# Fitting an antibody to the charged helices of a TrfB domain

A surface that mixes charged and nonpolar side chains poses an awkward problem. A binder has to cover the nonpolar patches, but doing so pushes water away from the neighbouring charges, which then need suitable partners. Our target, a TrfB transcriptional repressor protein domain-containing protein from Gammaproteobacteria, offers such a site: mostly helical, with glutamates, an arginine and a lysine among less polar residues.

Target sequence: MNEEYIRALVTLTRSTSEPTLCAVIEHVCYGESQEKAALKHGVKQEAVARLTTRIKKLDAQVTEISKLKK

Starting antibody Fv: VH: EVQLVQSGGGLVKPGGSLRLSCAASGIIFLVSDMSWVRQAPGKGLEWVSVIYSTGQIYYADSVKGRFTISRDNSKNTLYLQMNSLRAEDTAVYYCARLKFRKTGTYAFDYWGQGTLVTVSS VL: DIQMTQSPSSLSASVGDRVTITCRASQSISNYLNWYQQKPGKAPKLLIYAASRLESGVPSRFSGSGSETEFTLTISSLHPDDFATYYCQQDYTYDSFTFGQGTKVEIK

Predicted complex (target, then binder):
């Protein structure tokens, strides 16, 4: 997943904090560990983990929904 | 080819209002973080406000309560509503995209052409 | 509130000179420091991000260094196109993006 796609997925949900989103992008897109990304952006590693899991679920949902689009 | 095209400037009396617009093309506006930066004549750059793609908004202390940043993602347009204008708000106003870099840091990578706002009796 | 102070406020230099501009932060900001160039009547242009990373399309004679509280922009050999005003700017927090007051580089 790339950064622009993750940012787009997040717009489909309730708002999330910018620091948490930045940490998830560094983790998922740029190969940083959840712990280091969380420390860098001043958030808890658990928040990064929860949002990462949520994004993966959103991606799976979008993949299934896209099969119905004409 | 990225373009940020600004409009809405002009001359206004103290206490008046103006709305600035910044129309974006060549970027995915929905996922872009956007900001206003101003420059008083002969002076340096001053950050004014930011609106993140997440919807979070922040203002410089000098404009809090008087200015409102907003975006219309369906029109790819950024706005700045300026109320209770003062002489010290006289400046060229730039819109700019705030880009998250692979370094995990932000920078202003694209700028509009600037719009002059003059607040004078 | 993070204040950014540039030095010098202005300088005069000749084509080919090495130019050094300093930016000082009022607190530690790690590497969250950007450099911009602005010519009269034009919008600013990003040169350096993350203290030392060169923006795409920017000539390699521009370089940035420093961390924490003190940062330097260096032009190794000044070109006619480099006569401009230079600004540093911090992005340490998500809620404030403070600029330095600028350094004007003029023809000697």
């Amino acid at each position: 997943m790339n950064e622009e796609y993750i940012r787009a997925l997040v717009t489909l949900t309730r708002s999330t904090s910018e620091p948490t989103l930045c940490a998830v992008i560094e983790h998922v897109c740029y190969g940083e560990s959840q712990e280091k990304a969380a420390l860098k952006h001043g958030v808890k590693q658990e928040a990064v983990a929860r949002l990462t899991t949520r994004i993966k679920k959103l991606d799976a949902q979008v993949t299934e929904i896209s099969k119905l689009k004409k | 080819e990225v373009q940020l095209v600004q409009s809405g400037g002009g001359l206004v009396k103290p206490g008046g209002s103006l709305r600035l617009s910044c129309a974006a093309s060549g970027i995915i506006f929905l996922v872009s973080d956007m900001s206003w930066v101003r420059q008083a004549p002969g002076k340096g750059l001053e950050w004014v406000s930011v609106i993140y793609s997440t919807g979070q908004i922040y203002y410089a202390d000098s404009v809090k309560g008087r200015f409102t940043i907003s975006r219309d993602n369906s029109k790819n347009t950024l706005y700045l509503q300026m109320n209770s204008l003062r002489a010290e708000d006289t400046a060229v106003y730039y819109c700019a995209r705030l880009k998250f870099r692979k370094t995990g840091t932000y920078a202003f990578d694209y700028w509009g052409q600037g719009t002059l706002v003059t607040v004078s009796s | 509130d993070i204040q950014m102070t540039q030095s010098p406020s202005s300088l005069s230099a000749s084509v080919g000179d090495r130019v050094t501009i300093t930016c000082r932060a009022s607190q530690s900001i790690s590497n969250y420091l950007n450099w911009y160039q602005q010519k009269p009547g034009k919008a600013p242009k990003l040169l350096i991000y993350a203290a030392s990373r060169l923006e795409s399309g920017v000539p390699s004679r521009f370089s940035g260094s420093g961390s924490e509280t003190e940062f330097t922009l260096t032009i190794s050999s000044l070109h006619p196109d480099d006569f401009a005003t230079y600004y540093c700017q911090q992005d340490y927090t998500y809620d404030s993006f403070t600029f330095g007051q600028g350094t004007k580089v003029e023809i000697k």

All structures and effects here come from computation, and none has been measured in an experiment. Each round makes one or two replacements in the best design so far, called the reference. Residues are numbered sequentially along each chain, without a special antibody scheme.

## The heavy CDR3 and CDR2 loops

Round 1 combines heavy F100L and T103I. Heavy F100 rests against target E3, C22, I25, E26 and H41, while the backbone of heavy T103 hydrogen-bonds to target K40. The result is a large predicted loss. The variant cannot be placed reliably on the target. Leucine may cover too little of the ring's patch, but either replacement could be responsible.

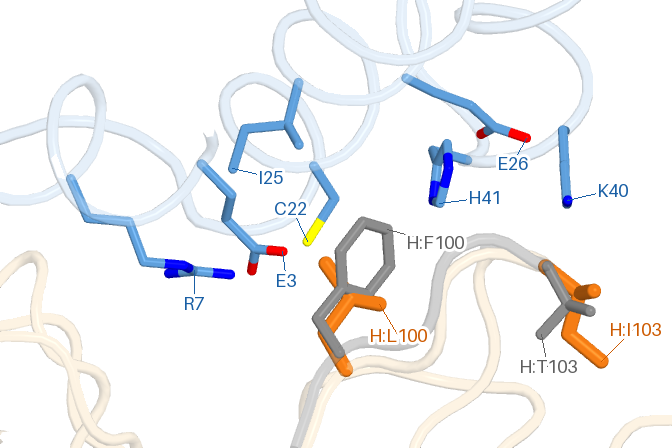
Heavy F100L and T103I near target C22, I25, K40 and H41, with old side chains in gray, new ones in orange and target residues in blue. The close-ups each come from a single predicted structure, whose polar contacts are dashed; some don't hold up in repeat predictions, and the text doesn't count them.

Round 2 makes heavy S53T and T54A. Heavy S53 grazes target R7 and T11, and heavy T54 hydrogen-bonds to target E18. This variant is predicted to bind more tightly and becomes the reference. Heavy T53 keeps the same faint contacts, while A54 settles against target T16 and forms a backbone-to-backbone hydrogen bond with it. The smaller side chain may let the loops approach, though the two replacements are not tested separately.

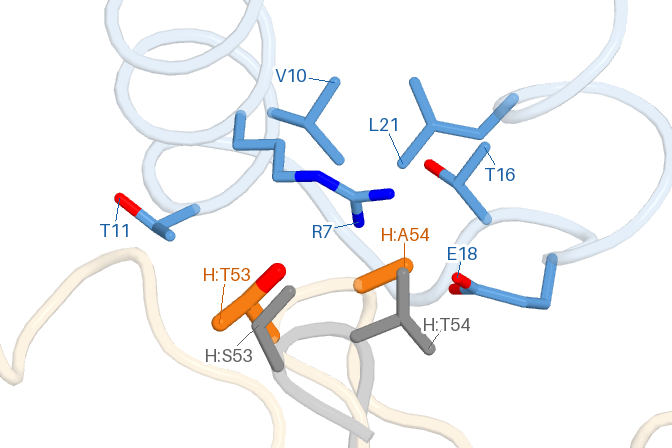
Heavy S53T and T54A with target R7, T11, T16 and E18.

Round 3 tries heavy Y106T, replacing a tyrosine that hydrogen-bonds to target E18 and lies against target C22. A large predicted loss follows, with no dependable binding arrangement. Threonine retains a hydroxyl but is probably too short to span the space the ring fills.

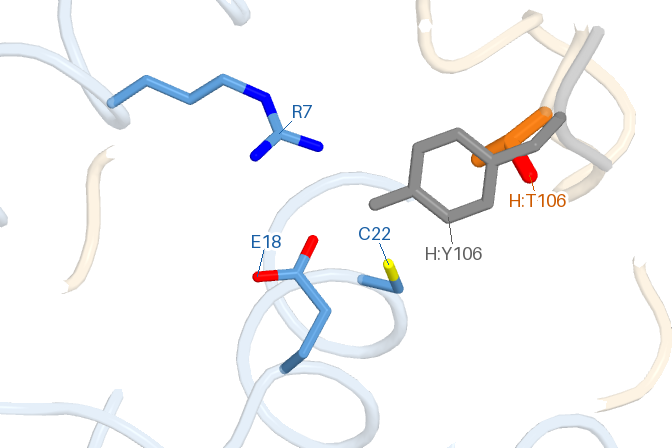
Heavy Y106T with target R7, E18 and C22.

## The CDR1 loops and their neighbours

Round 4 pairs heavy V31I with T53R. Heavy V31 sits against target E4, R7 and A8, and heavy T53 brushes target R7 and T11. The pair is predicted to bind much more weakly, and its contacts are uncertain. Both side chains grow, so crowding is plausible, as is repulsion between the new arginine and target R7.

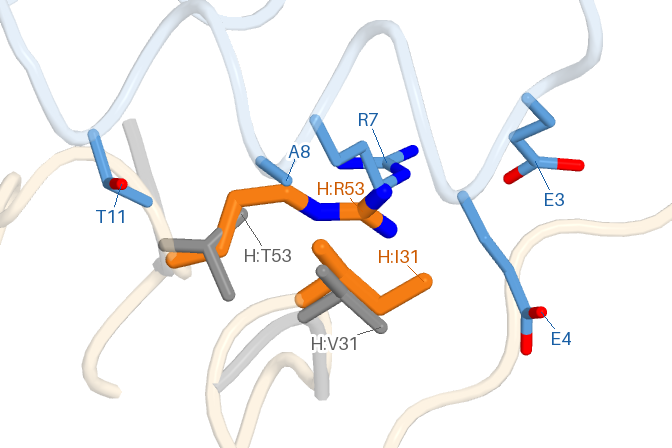
Heavy V31I and T53R, overlaid on the reference's pose, with target E4, R7, A8 and T11.

Round 5 introduces heavy L30S and light Y32E. The leucine leans on target T11, while the tyrosine only just reaches target K40. The predicted loss is large, and no trustworthy placement emerges. Serine may give up useful nonpolar contact, or an extra carboxylate may suit this glutamate-rich surface poorly.

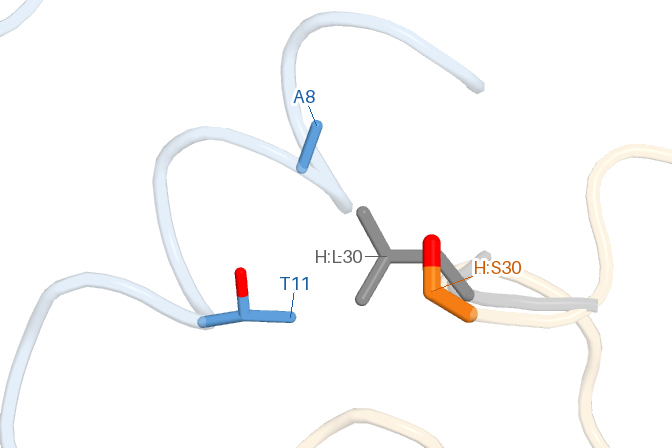
Heavy L30S with target A8 and T11.

Round 6 makes heavy I28V and Y106W. Heavy I28 skims target E4, and heavy Y106 contacts target E18 and C22. Binding is predicted to be weaker. Valine has no consistent target contact, while tryptophan covers target E18 and C22 without the hydrogen bond. The larger ring may fit less well, although the shorter residue at heavy 28 could also contribute.

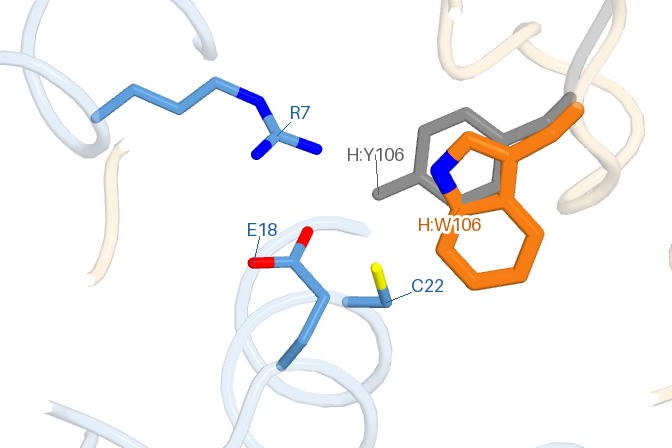
Heavy Y106W with target R7, E18 and C22.

## Around target R7, E18 and C22

Round 7 adds a hydroxyl through heavy F100Y, on the ring that touches target E3, C22, I25, E26 and H41. This brings a predicted loss. Tyrosine hydrogen-bonds to target E26 but keeps its close packing only with C22. Accommodating the hydroxyl probably shifts the ring, costing more than the new bond returns.

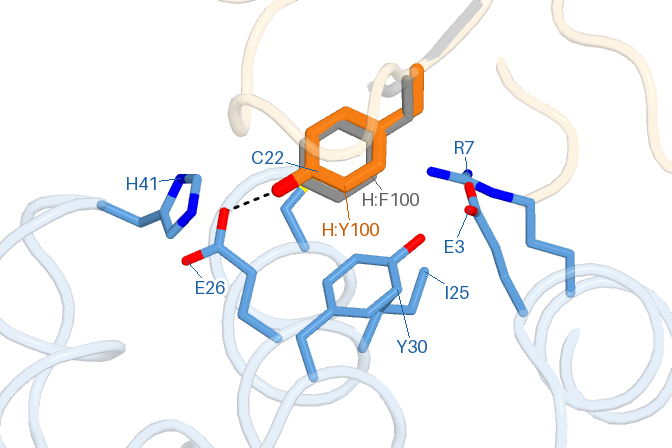
Heavy F100Y with target E3, C22, I25, E26 and H41.

Round 8 combines heavy T53Y and light Y94L. Heavy T53 lightly touches target R7 and T11. Light Y94, in CDR3, lies against target E18 and P19 and hydrogen-bonds to H41. The variant is predicted to bind far more weakly. Its geometry is unresolved, but leucine cannot make that hydrogen bond, and tyrosine may be too bulky at heavy 53.

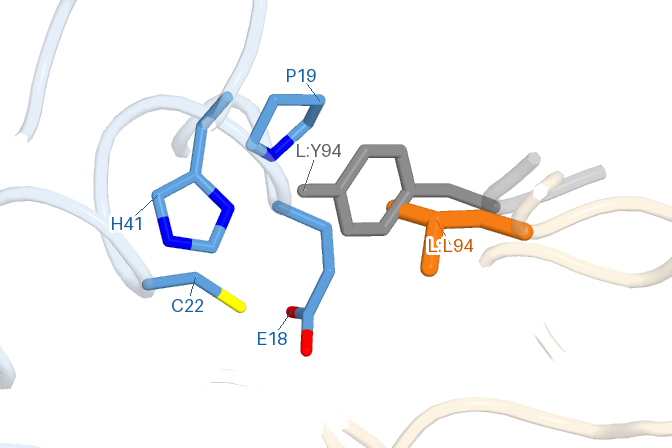
Light Y94L with target E18, P19, C22 and H41.

Round 9 tests heavy D33S in CDR1. The aspartate forms a salt bridge with target R7 and sits near the negative charge of target E18. The outcome is a predicted gain, and the variant becomes the reference. Serine hardly reaches target R7, but heavy T53 now lies against that arginine and hydrogen-bonds to it. Relief from repulsion, together with this new partner for the arginine, seems to outweigh the lost salt bridge.

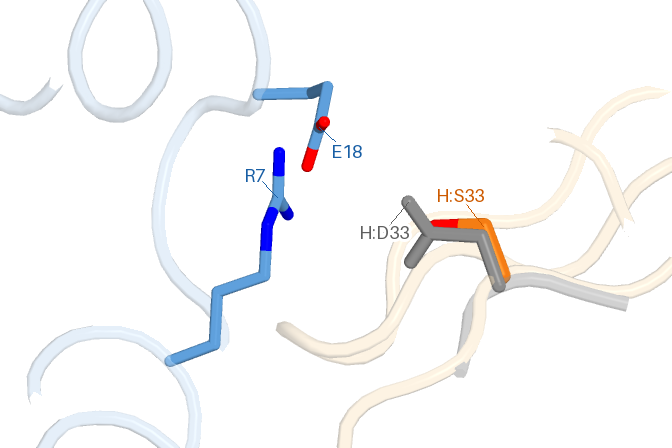
Heavy D33S with target R7 and E18.

Round 10 makes heavy F100N, putting a small amide where the ring meets target E3, C22, I25, E26 and H41. A large predicted loss results. Asparagine merely grazes target E3 and R7. Heavy L30 and A54 gain some packing, but the hydrogen bonds from heavy A54 to target S15 and heavy T103 to target K40 disappear, as does the packing of heavy Y106 on target C22. The phenyl ring appears to help position the wider interface.

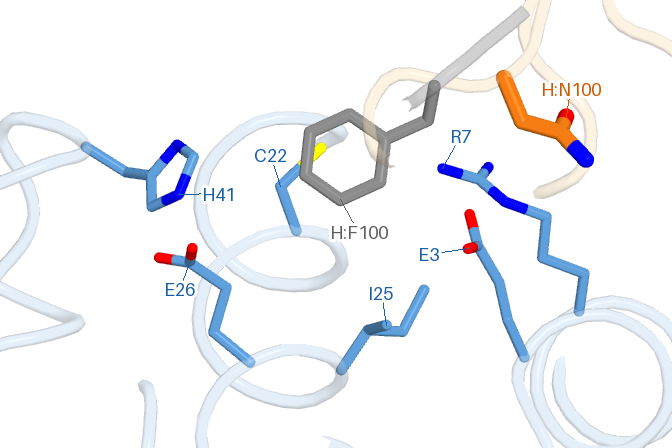
Heavy F100N with target E3, R7, C22, I25 and H41.

Round 11 joins heavy Y106F to light D91T. The tyrosine rests on target E18 and C22 and hydrogen-bonds to E18, while the aspartate has no lasting target contact. Predicted to bind more tightly, this design takes over as the reference. Phenylalanine keeps the packing, and heavy A54 now also presses against target E18. The hydroxyl looks dispensable, but the gain could equally come from removing a negative charge from the light chain.

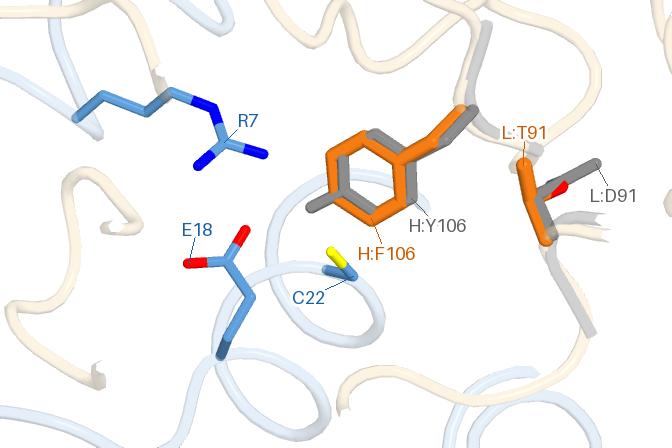
Heavy Y106F and light D91T with target R7, E18 and C22.

## The target's first helix and the adjoining loop

Round 12 tries heavy I28H, where isoleucine makes only glancing contact with target E4. Predicted binding is essentially unchanged, so the reference keeps isoleucine. Histidine lies against target E4 and hydrogen-bonds to it. At the edge of an interface, such a bond may do little more than replace one with water.

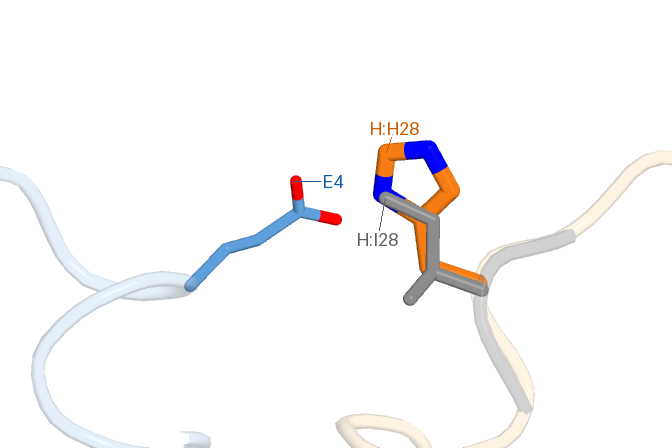
Heavy I28H with target E4.

Round 13 makes heavy V31Y and A54H. The valine touches target E4, R7 and A8. The alanine nestles against target T16 and E18, with its backbone hydrogen-bonded to S15, T16 and E18. The predicted loss is large, and the complex has no reliable arrangement. Either new ring could hold closely fitted surfaces apart.

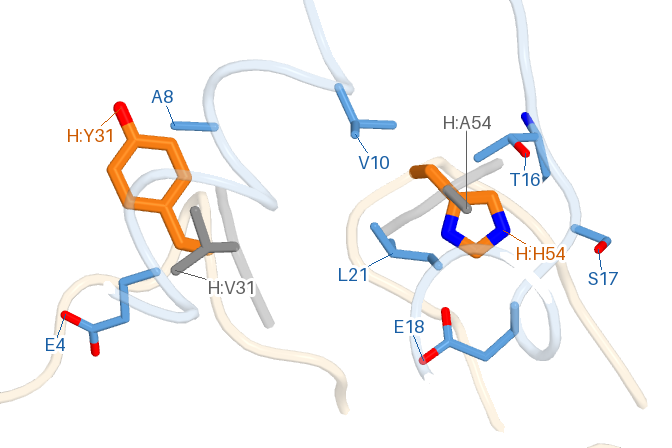
Heavy V31Y and A54H with target E4, A8, T16 and E18.

Round 14 changes the same valine alone, with heavy V31D facing target E4, R7 and A8. Much weaker binding is predicted, and no clear pose shows whether aspartate reaches the arginine. A likely cost is placing a charge in a snug contact beside target E4.

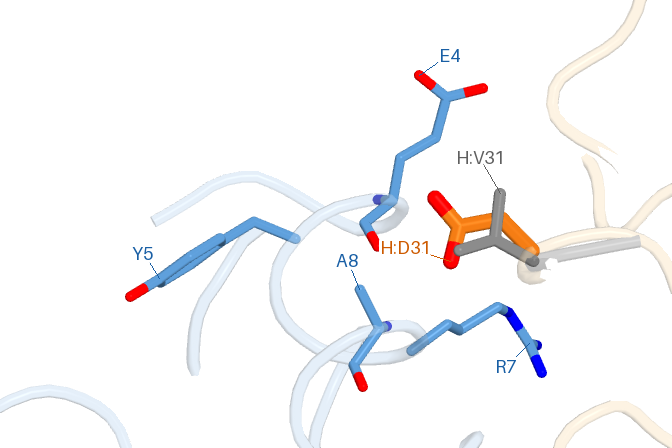
Heavy V31D, overlaid on the reference's pose, with target E4, Y5, R7 and A8.

## The side chains flanking target E18

Round 15 combines heavy Y52R and F106H. Both original rings lie against target E18, and heavy F106 also covers target C22. The pair gives a large predicted loss. Arginine forms a salt bridge with target E18 but approaches the positive target R7, and histidine scarcely touches C22. Heavy A54 also loses its backbone bond with target T16 and its packing on E18. The new charge pair seems unable to compensate for the repulsion and looser fit.

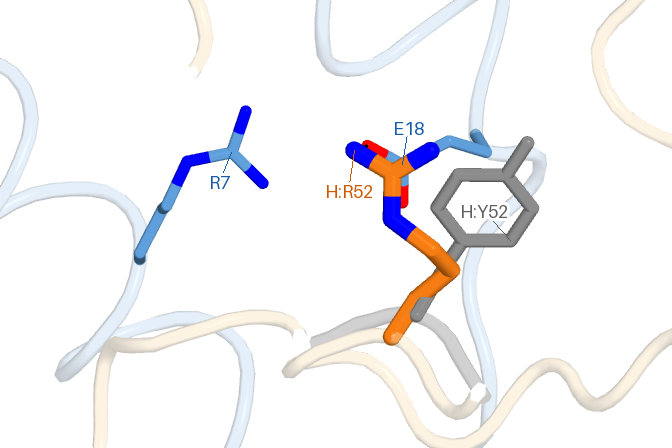
Heavy Y52R with target R7 and E18.

Round 16 makes heavy Y52D and T53A. The tyrosine borders target E18, and the threonine contacts and hydrogen-bonds to target R7. This variant is predicted to bind much more weakly. Aspartate puts a like charge beside target E18, and alanine only brushes T11. Heavy L30 loses its packing on target T11, and heavy A54 its hold on target T16. Both repulsion and the missing bond to the arginine are plausible causes.

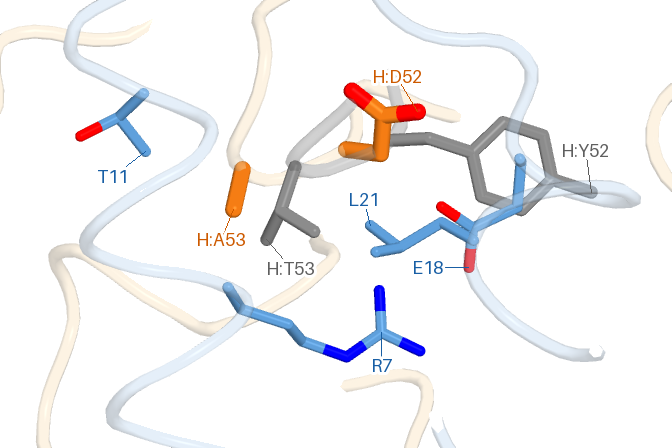
Heavy Y52D and T53A with target R7, T11 and E18.

Round 17 pairs heavy F100L with light Y94N. Heavy F100 spans target E3, C22, I25, E26 and H41, while light Y94 touches target E18 and P19 and hydrogen-bonds to H41. The result is a large predicted loss. Leucine retains target E3, C22 and I25, and asparagine retains only P19. Neither engages target H41, suggesting that the smaller side chains lack the necessary reach.

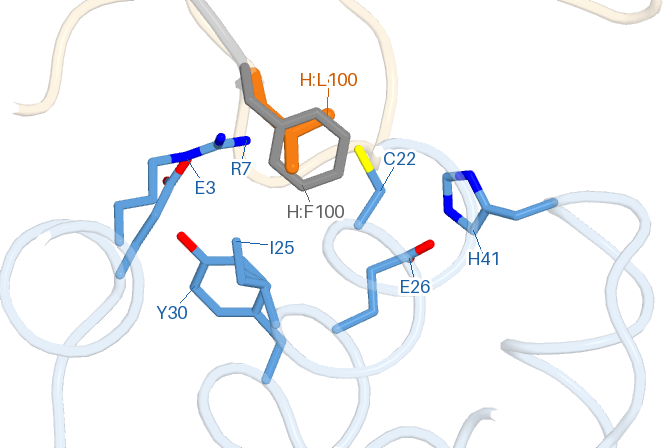
Heavy F100L with target E3, C22, I25, E26 and H41.

Round 18 combines heavy G104R and light Y94L. The glycine, in CDR3, sits just within reach of target E26, K40 and H41, and the tyrosine contacts target E18, P19 and H41. Binding is predicted to be far weaker. Arginine lies along target E26 and Y30 and forms a salt bridge with E26, but comes near the positive K40. Leucine keeps the tyrosine's packing without its hydrogen bond, and heavy F100 loses its packing on target E26 and H41. The arginine may displace that ring, though its effect cannot be separated from the leucine's.

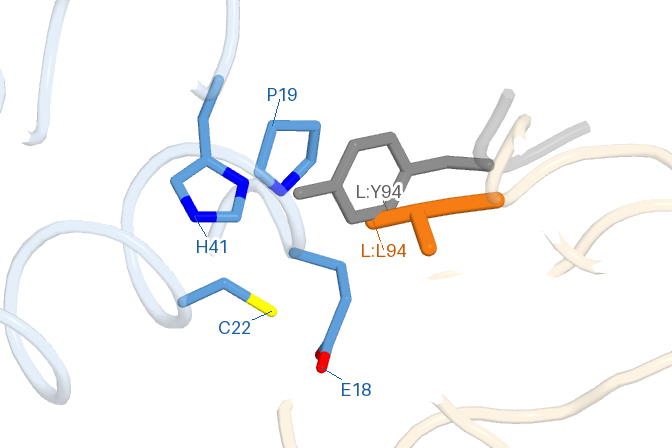
Light Y94L with target E18, P19, C22 and H41.

## The whole interface

The best design is the reference from round 11, carrying heavy D33S, S53T, T54A and Y106F along with light D91T. It is predicted to bind much more tightly than the starting antibody, with moderate confidence in the modelled interface.

Final sequence: VH: EVQLVQSGGGLVKPGGSLRLSCAASGIIFLVSSMSWVRQAPGKGLEWVSVIYTAGQIYYADSVKGRFTISRDNSKNTLYLQMNSLRAEDTAVYYCARLKFRKTGTFAFDYWGQGTLVTVSS VL: DIQMTQSPSSLSASVGDRVTITCRASQSISNYLNWYQQKPGKAPKLLIYAASRLESGVPSRFSGSGSETEFTLTISSLHPDDFATYYCQQTYTYDSFTFGQGTKVEIK

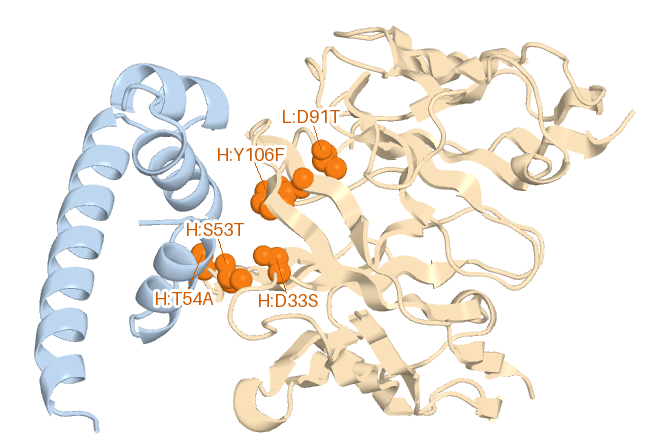
The final complex, with the target in pale blue, the binder in pale orange and side chains that differ from the start as orange spheres.

The predictions favor an aromatic centre. Phenylalanine at heavy 100 covers the patch around target C22 and I25, and even tyrosine does worse there. Phenylalanine at heavy 106 and tyrosines at heavy 52 and light 94 surround target E18, with light Y94 also bonding to target H41. The evidence for these particular rings comes mostly from paired replacements.

Around that centre, the favored side chains are compact and uncharged: heavy L30 and V31 against the first helix, heavy S33 and T53 beside target R7, and heavy A54 where the backbone meets the target loop. Heavy Q56, K102 and T103 complete the interface at target S17 and E18, Y30, and K40 respectively.

The predictions argue against shrinking the central rings, adding bulk at heavy 31, 53 or 54, and placing charges where target R7 lies near E4 or E18. A charge that attracts one of these residues can repel its neighbour, so this site is expected to reward close, neutral packing with hydrogen bonds that leave the packing intact.